Target: Phage protein, HK97 gp10 family, from Alphaproteobacteria (the sequence may be one domain of it).

Target sequence: MIQRQITTSIPITSLLSRDIELLIKSFDDRLARLARMIAEDARERVLLNSSTKPSPDGLANSLDVRAITGGHEVFTDKPYAVFVELGTARMAAEPFLQPAFDQALRILTDQYKDQNRAGGNP

Starting binder, the first working design: MRRFRLFRIVPDPETGGIKGILGLPESDEEAEEAAREAAEVYGPPPETEEDARRSVRRARRELARRARR

The predicted pose of the binder on its target:
Amino acid sequence: MIQRQITTSIPITSLLSRDIELLIKSFDDRLARLARMIAEDARERVLLNSSTKPSPDGLANSLDVRAITGGHEVFTDKPYAVFVELGTARMAAEPFLQPAFDQALRILTDQYKDQNRAGGNP
Amino acid sequence: MRRFRLFRIVPDPETGGIKGILGLPESDEEAEEAAREAAEVYGPPPETEEDARRSVRRARRELARRARR
């Protein structure tokens, strides 16, 4: 449950702003969970794609998530990561982000339809 | 400290859904070096400078194509 917070004396219009802030936070929490799901799945795909020689300094271990303005991001200290996803002139693509994104959205979409189709709680 | 924005997950106002946005290193020089490093780590012998420039051009086109979807 989100704790209510009042910074100073607040007029009635500021209470409406607080309600909007709570809705934005709830959506942001959902985006954060989605981003973590994507990063965890992406890490597993990287390991499977390069299963012979994983390393502590490798791409999979470098993936992490943080909040940004307007959303969340998976970031890494490996500048080459995007080229593993897209490939280069000499290396075939080994996608790990797009499939993780697609799978995460599929899972959430399936969960939403199941709840909606049932028409509510048990 | 993590320094490369790899994949942003943001609301998509055109569809009402969520979209993912891949990122490249900001400068052409950094992107070209990243392409060469990827080939060294995950592929055959290192790319030439010309190969790296081609790899970056391909990547920019693909990202632009995904942004239009």

The structures and the binding effects below are all computed estimates, not measurements, and would need experiments to confirm them.

## Candidate 1: tryptophan in place of Phe4

Entry: tryptophan in place of Phe4, with a predicted effect that is strongly unfavorable for binding. Phe4 sits in the binder's first strand, where its backbone hydrogen-bonds with the backbone of the target's Thr76 and its ring rests on Asp77 and Pro79. Trp4 keeps the backbone bond and Pro79 but loses Asp77. The bulkier side chain may simply fit less well here. Phe4 stays.

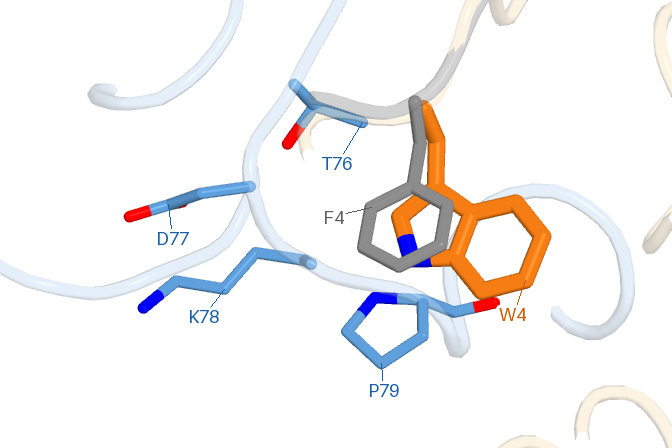
Tryptophan in place of Phe4, near target residues Thr76, Asp77, Lys78 and Pro79; old side chain gray, new one orange, target residues blue. The close-ups each come from a single predicted structure, whose polar contacts are dashed; the text follows the consensus of the predictions, so the two can differ.

## Candidate 2: tryptophan in place of Leu6

For tryptophan in place of Leu6, the predicted direction of binding to the target is sharply downward. Leu6, also in the first strand, pairs its backbone with the target's Val74 and reaches Thr76, Ala81, Val82, Phe96 and Leu97, a mostly nonpolar group. With Trp6 the model no longer settles on a reliable placement, so there are no new contacts to compare. A likely reason is that the larger side chain is too big for the space leucine fills. The working design is unchanged.

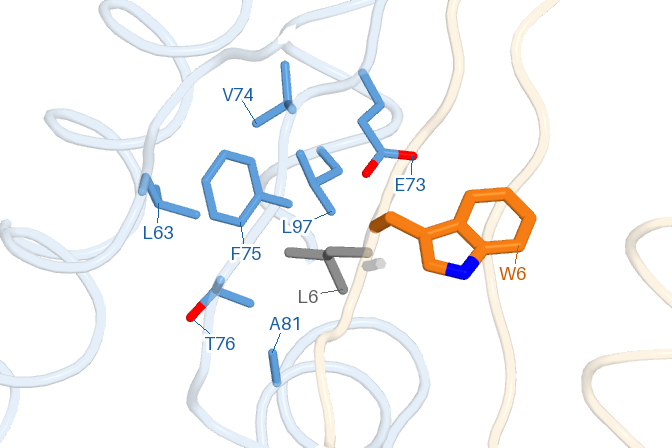
Tryptophan in place of Leu6, with target residues Leu63, Glu73, Val74, Phe75, Thr76, Ala81 and Leu97.

## Candidate 3: glutamate in place of Phe4

Affinity annotation for glutamate in place of Phe4: a large predicted decline from the working design. The edit swaps an aromatic ring for a negative charge at the position that touches the target's Asp77 and Pro79. The binding pose becomes uncertain, so no contacts can be credited to Glu4. Placing a negative charge near Asp77, itself negative, is a plausible cause. Phe4 stays.

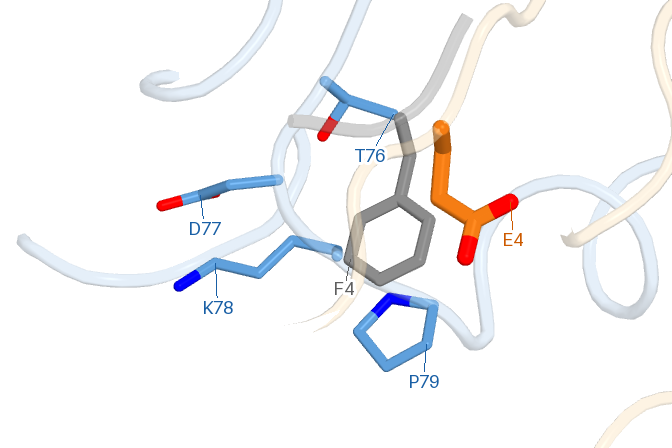
Glutamate in place of Phe4, with target residues Thr76, Asp77, Lys78 and Pro79.

## Candidate 4: tyrosine in place of Leu6

With tyrosine in place of Leu6, affinity probably sinks far below that of the working design. Tyrosine is aromatic like tryptophan, but smaller and with a polar hydroxyl. It too leaves the model without a dependable pose, so the fate of leucine's contacts with Ala81, Val82, Phe96 and Leu97 on the target is unknown. Excess size remains a reasonable inference, as tyrosine is still larger than leucine. Leu6 is kept.

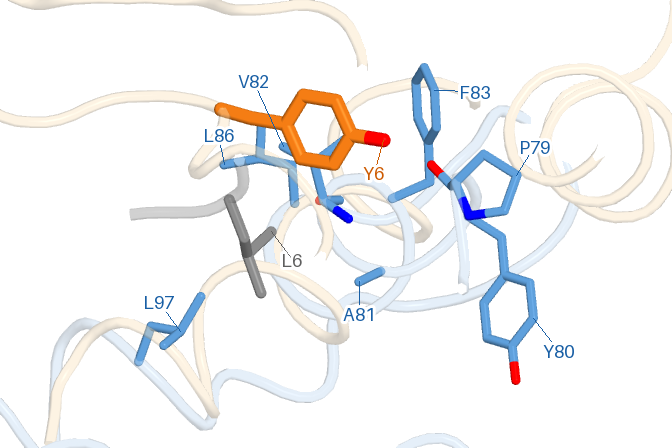
Tyrosine in place of Leu6, laid onto the earlier design's pose, with target residues Pro79, Tyr80, Ala81, Val82, Phe83, Leu86 and Leu97.

## Candidate 5: tyrosine in place of Arg66

Set against the working design, the candidate with tyrosine in place of the binder's Arg66 is predicted to bind less well. Arg66 lies in the second helix and hydrogen-bonds to the target's Gln98. Tyr66 loses that bond and only grazes the target's Leu86. Elsewhere, Glu47 of the binder gives up its hydrogen bond to the target's Thr88. The lost polar contact with Gln98 probably contributes. Arg66 stays.

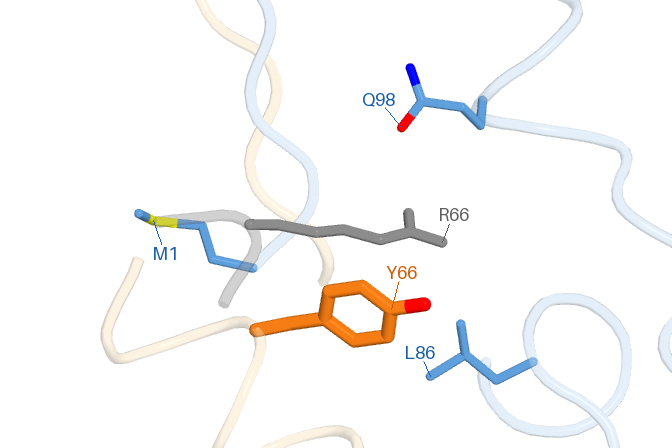
Tyrosine in place of the binder's Arg66, with target residues Met1, Leu86 and Gln98.

## Candidate 6: arginine in place of Leu6

For engagement of the target, the predicted outcome of arginine in place of Leu6 is a large loss. Arginine brings length and a positive charge to a spot where leucine meets mainly nonpolar target side chains, among them Val82, Phe96 and Leu97. Again no trustworthy pose emerges. A charge is costly to bury among such neighbors, which may be the reason. The working design still carries Leu6.

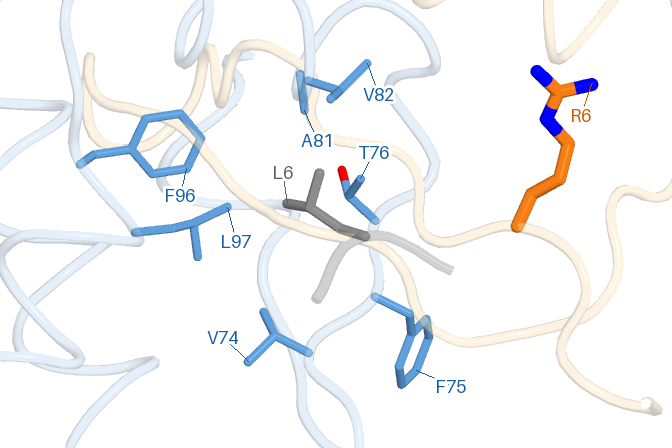
Arginine in place of Leu6, laid onto the earlier design's pose, with target residues Val74, Phe75, Thr76, Ala81, Val82, Phe96 and Leu97.

## Candidate 7: methionine in place of Phe7

Entry: methionine in place of Phe7, with a predicted effect that is strongly unfavorable for binding. Phe7, in the first strand, touches the target's Ile38, Leu97 and Phe101 while its backbone bonds with that of Val74. Met7 keeps the backbone bond, Leu97 and Phe101 but loses Ile38. The binder's Leu22 also drops its contacts with the target's Val82, Glu85 and Leu86. Methionine is nonpolar too, so the missing aromatic ring may be what matters. Phe7 stays.

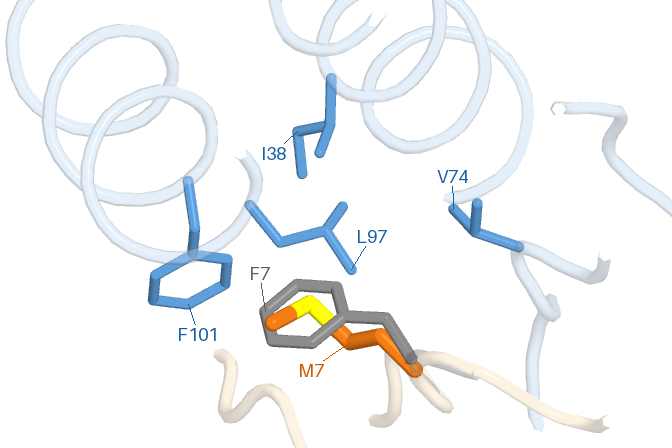
Methionine in place of Phe7, with target residues Ile38, Val74, Leu97 and Phe101.

## Candidate 8: leucine in place of Arg2

For leucine in place of Arg2, the predicted direction of binding to the target is sharply downward. Arg2 sits in the loop before the first strand and makes only slight contact with the target's Thr76 and Asp77. With Leu2 the pose is no longer reliable. The edit removes a positive charge near the negative Asp77, but such a faint contact does not by itself explain so large a drop. Arg2 stays.

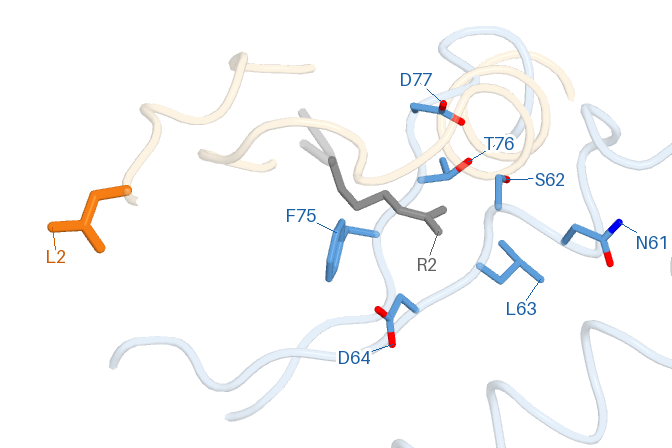
Leucine in place of Arg2, laid onto the earlier design's pose, with target residues Asn61, Ser62, Leu63, Asp64, Phe75, Thr76 and Asp77.

## Candidate 9: aspartate in place of Pro46

Affinity annotation for aspartate in place of Pro46: a predicted improvement over the working design. Position 46 is in the loop between the binder's two helices, and both residues come only marginally near the target's Arg90. Nearby, Glu47 loses its contact with Thr88 and its side-chain hydrogen bonds to the backbone of Ala89 and Arg90. The listed contacts therefore do not explain the gain. Asp46 is carried forward in the new working design.

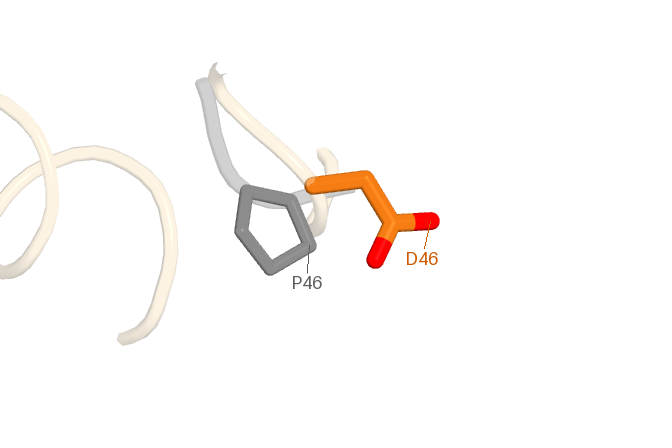
Aspartate in place of Pro46, with no target residue close enough to be drawn.

## Candidate 10: alanine in place of Pro44

With alanine in place of Pro44, affinity probably rises above that of the working design. Pro44, in the same loop, only brushes the target's Arg90, whereas Ala44 rests against Met91. Around it, Phe4 exchanges Asp77 for Val82, Ala34 gains Tyr80 and Tyr42 loses Tyr80, all on the target. The small nonpolar contact with Met91 may help, though the other shifts prevent a firm assignment. Ala44 joins Asp46 in the working design.

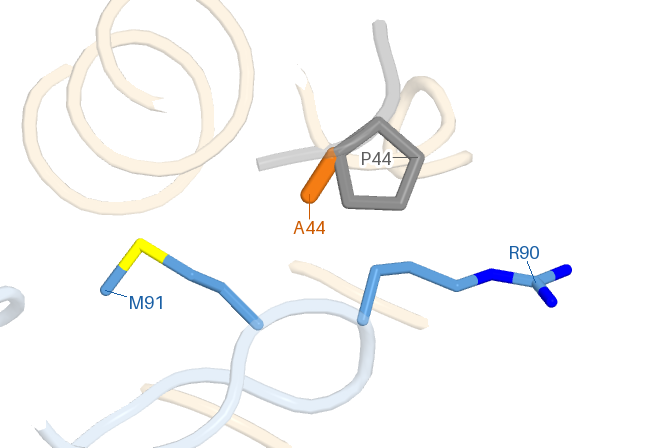
Alanine in place of Pro44, with target residues Arg90 and Met91.

## Candidate 11: valine in place of Arg5

Set against the working design, the candidate with valine in place of Arg5 is predicted to bind less well. Arg5, in the first strand, forms a salt bridge with the target's Glu73. Val5 still touches Glu73 but cannot pair with its charge, which is the likeliest reason for the decline. Phe7 also loses Ile38, and Ala34 loses Tyr80. Arg5 stays.

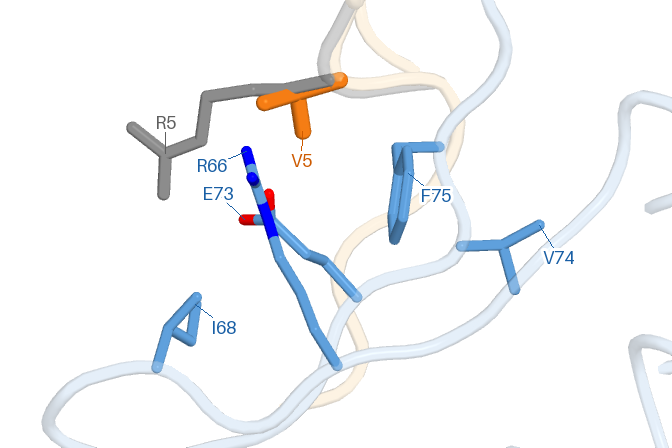
Valine in place of Arg5, with target residues Arg66, Ile68, Glu73, Val74 and Phe75.

## Candidate 12: isoleucine in place of Leu6

For engagement of the target, the predicted outcome of isoleucine in place of Leu6 is a loss. Here the pose holds, and so does the backbone bond with Val74. Ile6 keeps Thr76, Ala81 and Leu97 and adds Val74 and Phe75, but gives up Val82 and Phe96. Isoleucine is as nonpolar as leucine and the same size, so its different, branched shape is the probable issue. Leu6 is retained.

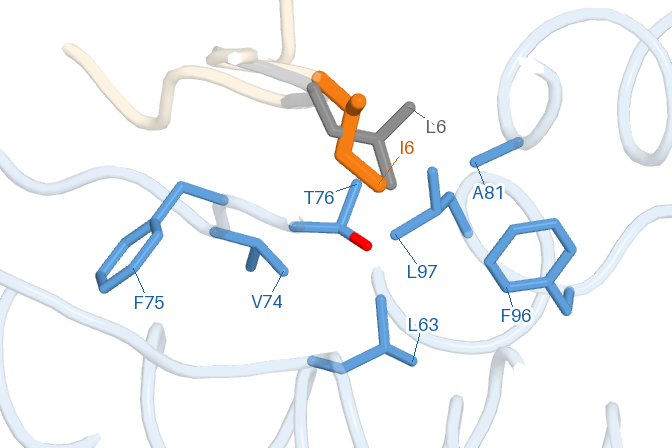
Isoleucine in place of Leu6, with target residues Leu63, Val74, Phe75, Thr76, Ala81, Phe96 and Leu97.

## Candidate 13: isoleucine in place of Arg5

Entry: isoleucine in place of Arg5, with a predicted effect that is unfavorable for binding. Like valine, Ile5 stays against the target's Glu73 without the salt bridge. Phe4 meanwhile loses Thr76 and Val82 and gains Asp77. The shared loss of charge pairing fits both nonpolar edits at this position. Arg5 stays.

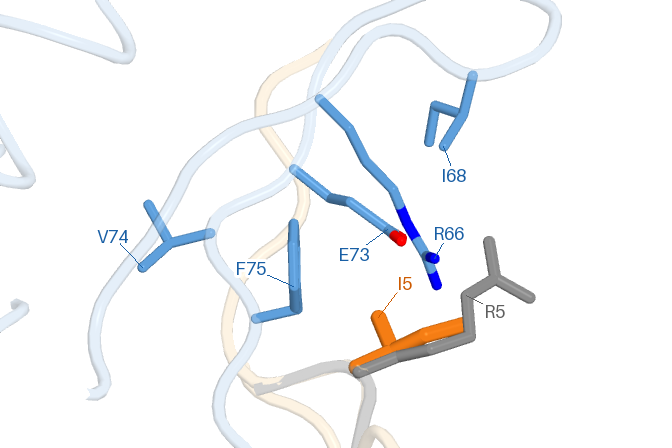
Isoleucine in place of Arg5, with target residues Arg66, Ile68, Glu73, Val74 and Phe75.

## Candidate 14: glutamate in place of Asp51

For glutamate in place of Asp51, the predicted direction of binding to the target is neither up nor down. Asp51, in the second helix, contacts the target's Ala89 and Arg90 and forms a salt bridge with Arg90. Glu51 does all of this as well. The two residues share a negative charge, which probably accounts for the similar result. The working design keeps Asp51.

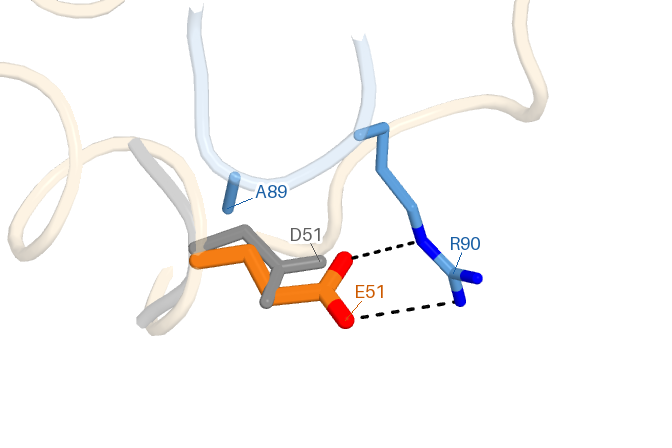
Glutamate in place of Asp51, with target residues Ala89 and Arg90.

## Candidate 15: methionine in place of Gly23

Affinity annotation for methionine in place of Gly23: no real predicted departure from the working design. Position 23 is in a loop, and either residue makes only passing contact with the target's Val82. Elsewhere, the salt bridge to the target's Glu73 moves from Arg5 to Arg8, so that charge pairing survives. Gly23 stays.

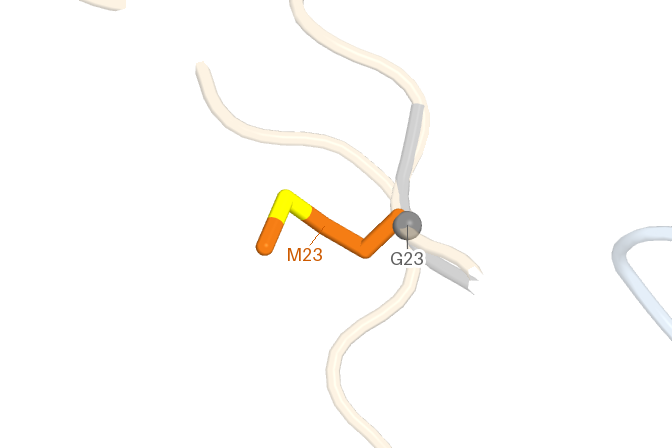
Methionine in place of Gly23, with no target residue close enough to be drawn.

## Candidate 16: leucine in place of Ala34

With leucine in place of Ala34, affinity probably stays level with that of the working design. From the first helix, both residues touch the target's Pro79, Tyr80 and Phe83. Leucine's extra nonpolar bulk adds no new partner, and Phe4 loses its backbone bond with Thr76, while Leu6 gains one to Glu73. Ala34 stays.

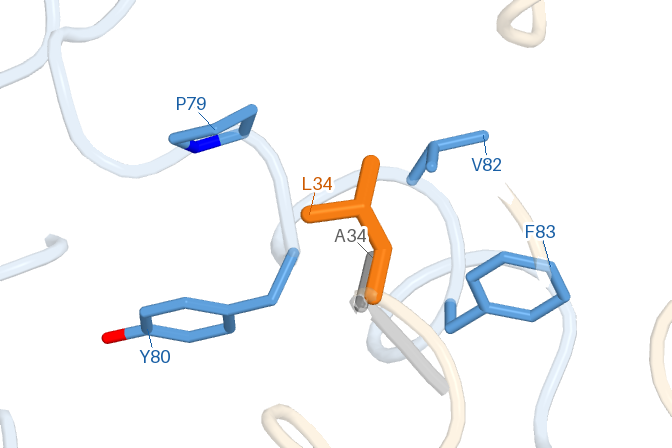
Leucine in place of Ala34, with target residues Pro79, Tyr80, Val82 and Phe83.

## Candidate 17: aspartate in place of Ala59

Set against the working design, the candidate with aspartate in place of Ala59 is predicted to bind far less well. Ala59, in the second helix, rests on the target's Phe83. Asp59 holds no lasting contact with the target, and the binder's Leu24 loses Phe83 too. A negative charge is poorly suited to a nonpolar aromatic neighbor, a likely reason for the drop. Ala59 stays.

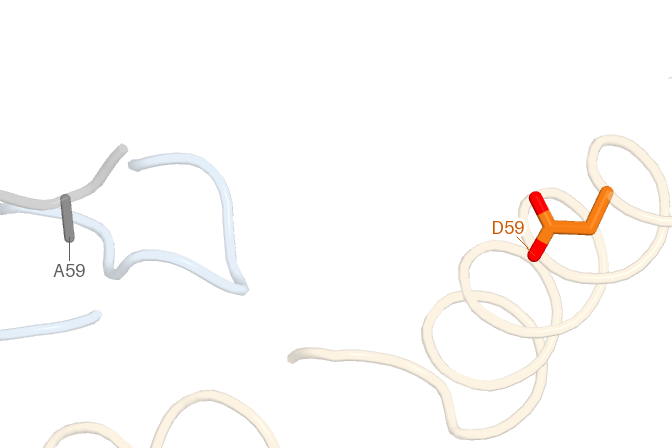
Aspartate in place of Ala59, with the old binder laid onto the new pose and no target residue close enough to be drawn.

## The resulting design

The best design overall carries two edits, aspartate in place of Pro46 and alanine in place of Pro44, and is predicted to bind far better than the starting binder.

Final binder: MRRFRLFRIVPDPETGGIKGILGLPESDEEAEEAAREAAEVYGAPDETEEDARRSVRRARRELARRARR

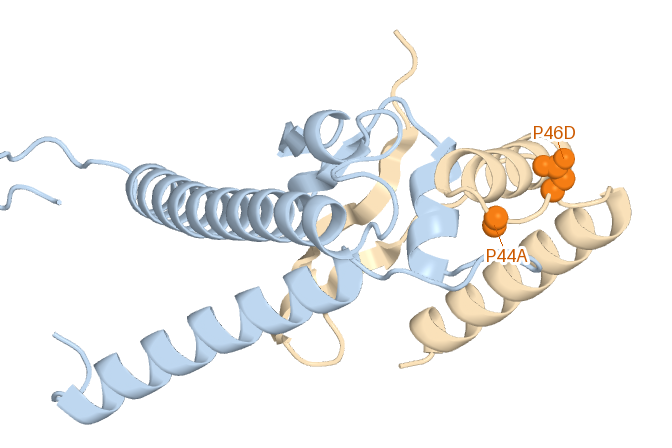
The whole final complex, target pale blue and binder pale orange, with the side chains that differ from the start as orange spheres.

## What this target wants from a binder

The predictions favor a first strand that keeps its backbone pairing with the target and presents well-fitted side chains. Position 6 wants leucine: the larger or charged replacements fare far worse, and even isoleucine loses ground. Positions 4 and 7 favor phenylalanine. At 4, neither a bulkier ring nor a negative charge is tolerated; at 7, only methionine was tried. Position 5 favors a positive charge facing the target's Glu73.

On the second helix, position 51 wants a negative charge for Arg90, and aspartate and glutamate serve about equally. Position 59 favors small, nonpolar alanine against Phe83, and a negative charge there is best avoided. Position 66 favors arginine, which can bond with Gln98, over tyrosine. On the first helix, position 34 accepts alanine or leucine.

In the loop between the helices, the predictions favor alanine at 44 and aspartate at 46 over proline, though the contacts explain the first only partly and the second not at all. Arg2 also seems worth keeping, for reasons that remain unclear.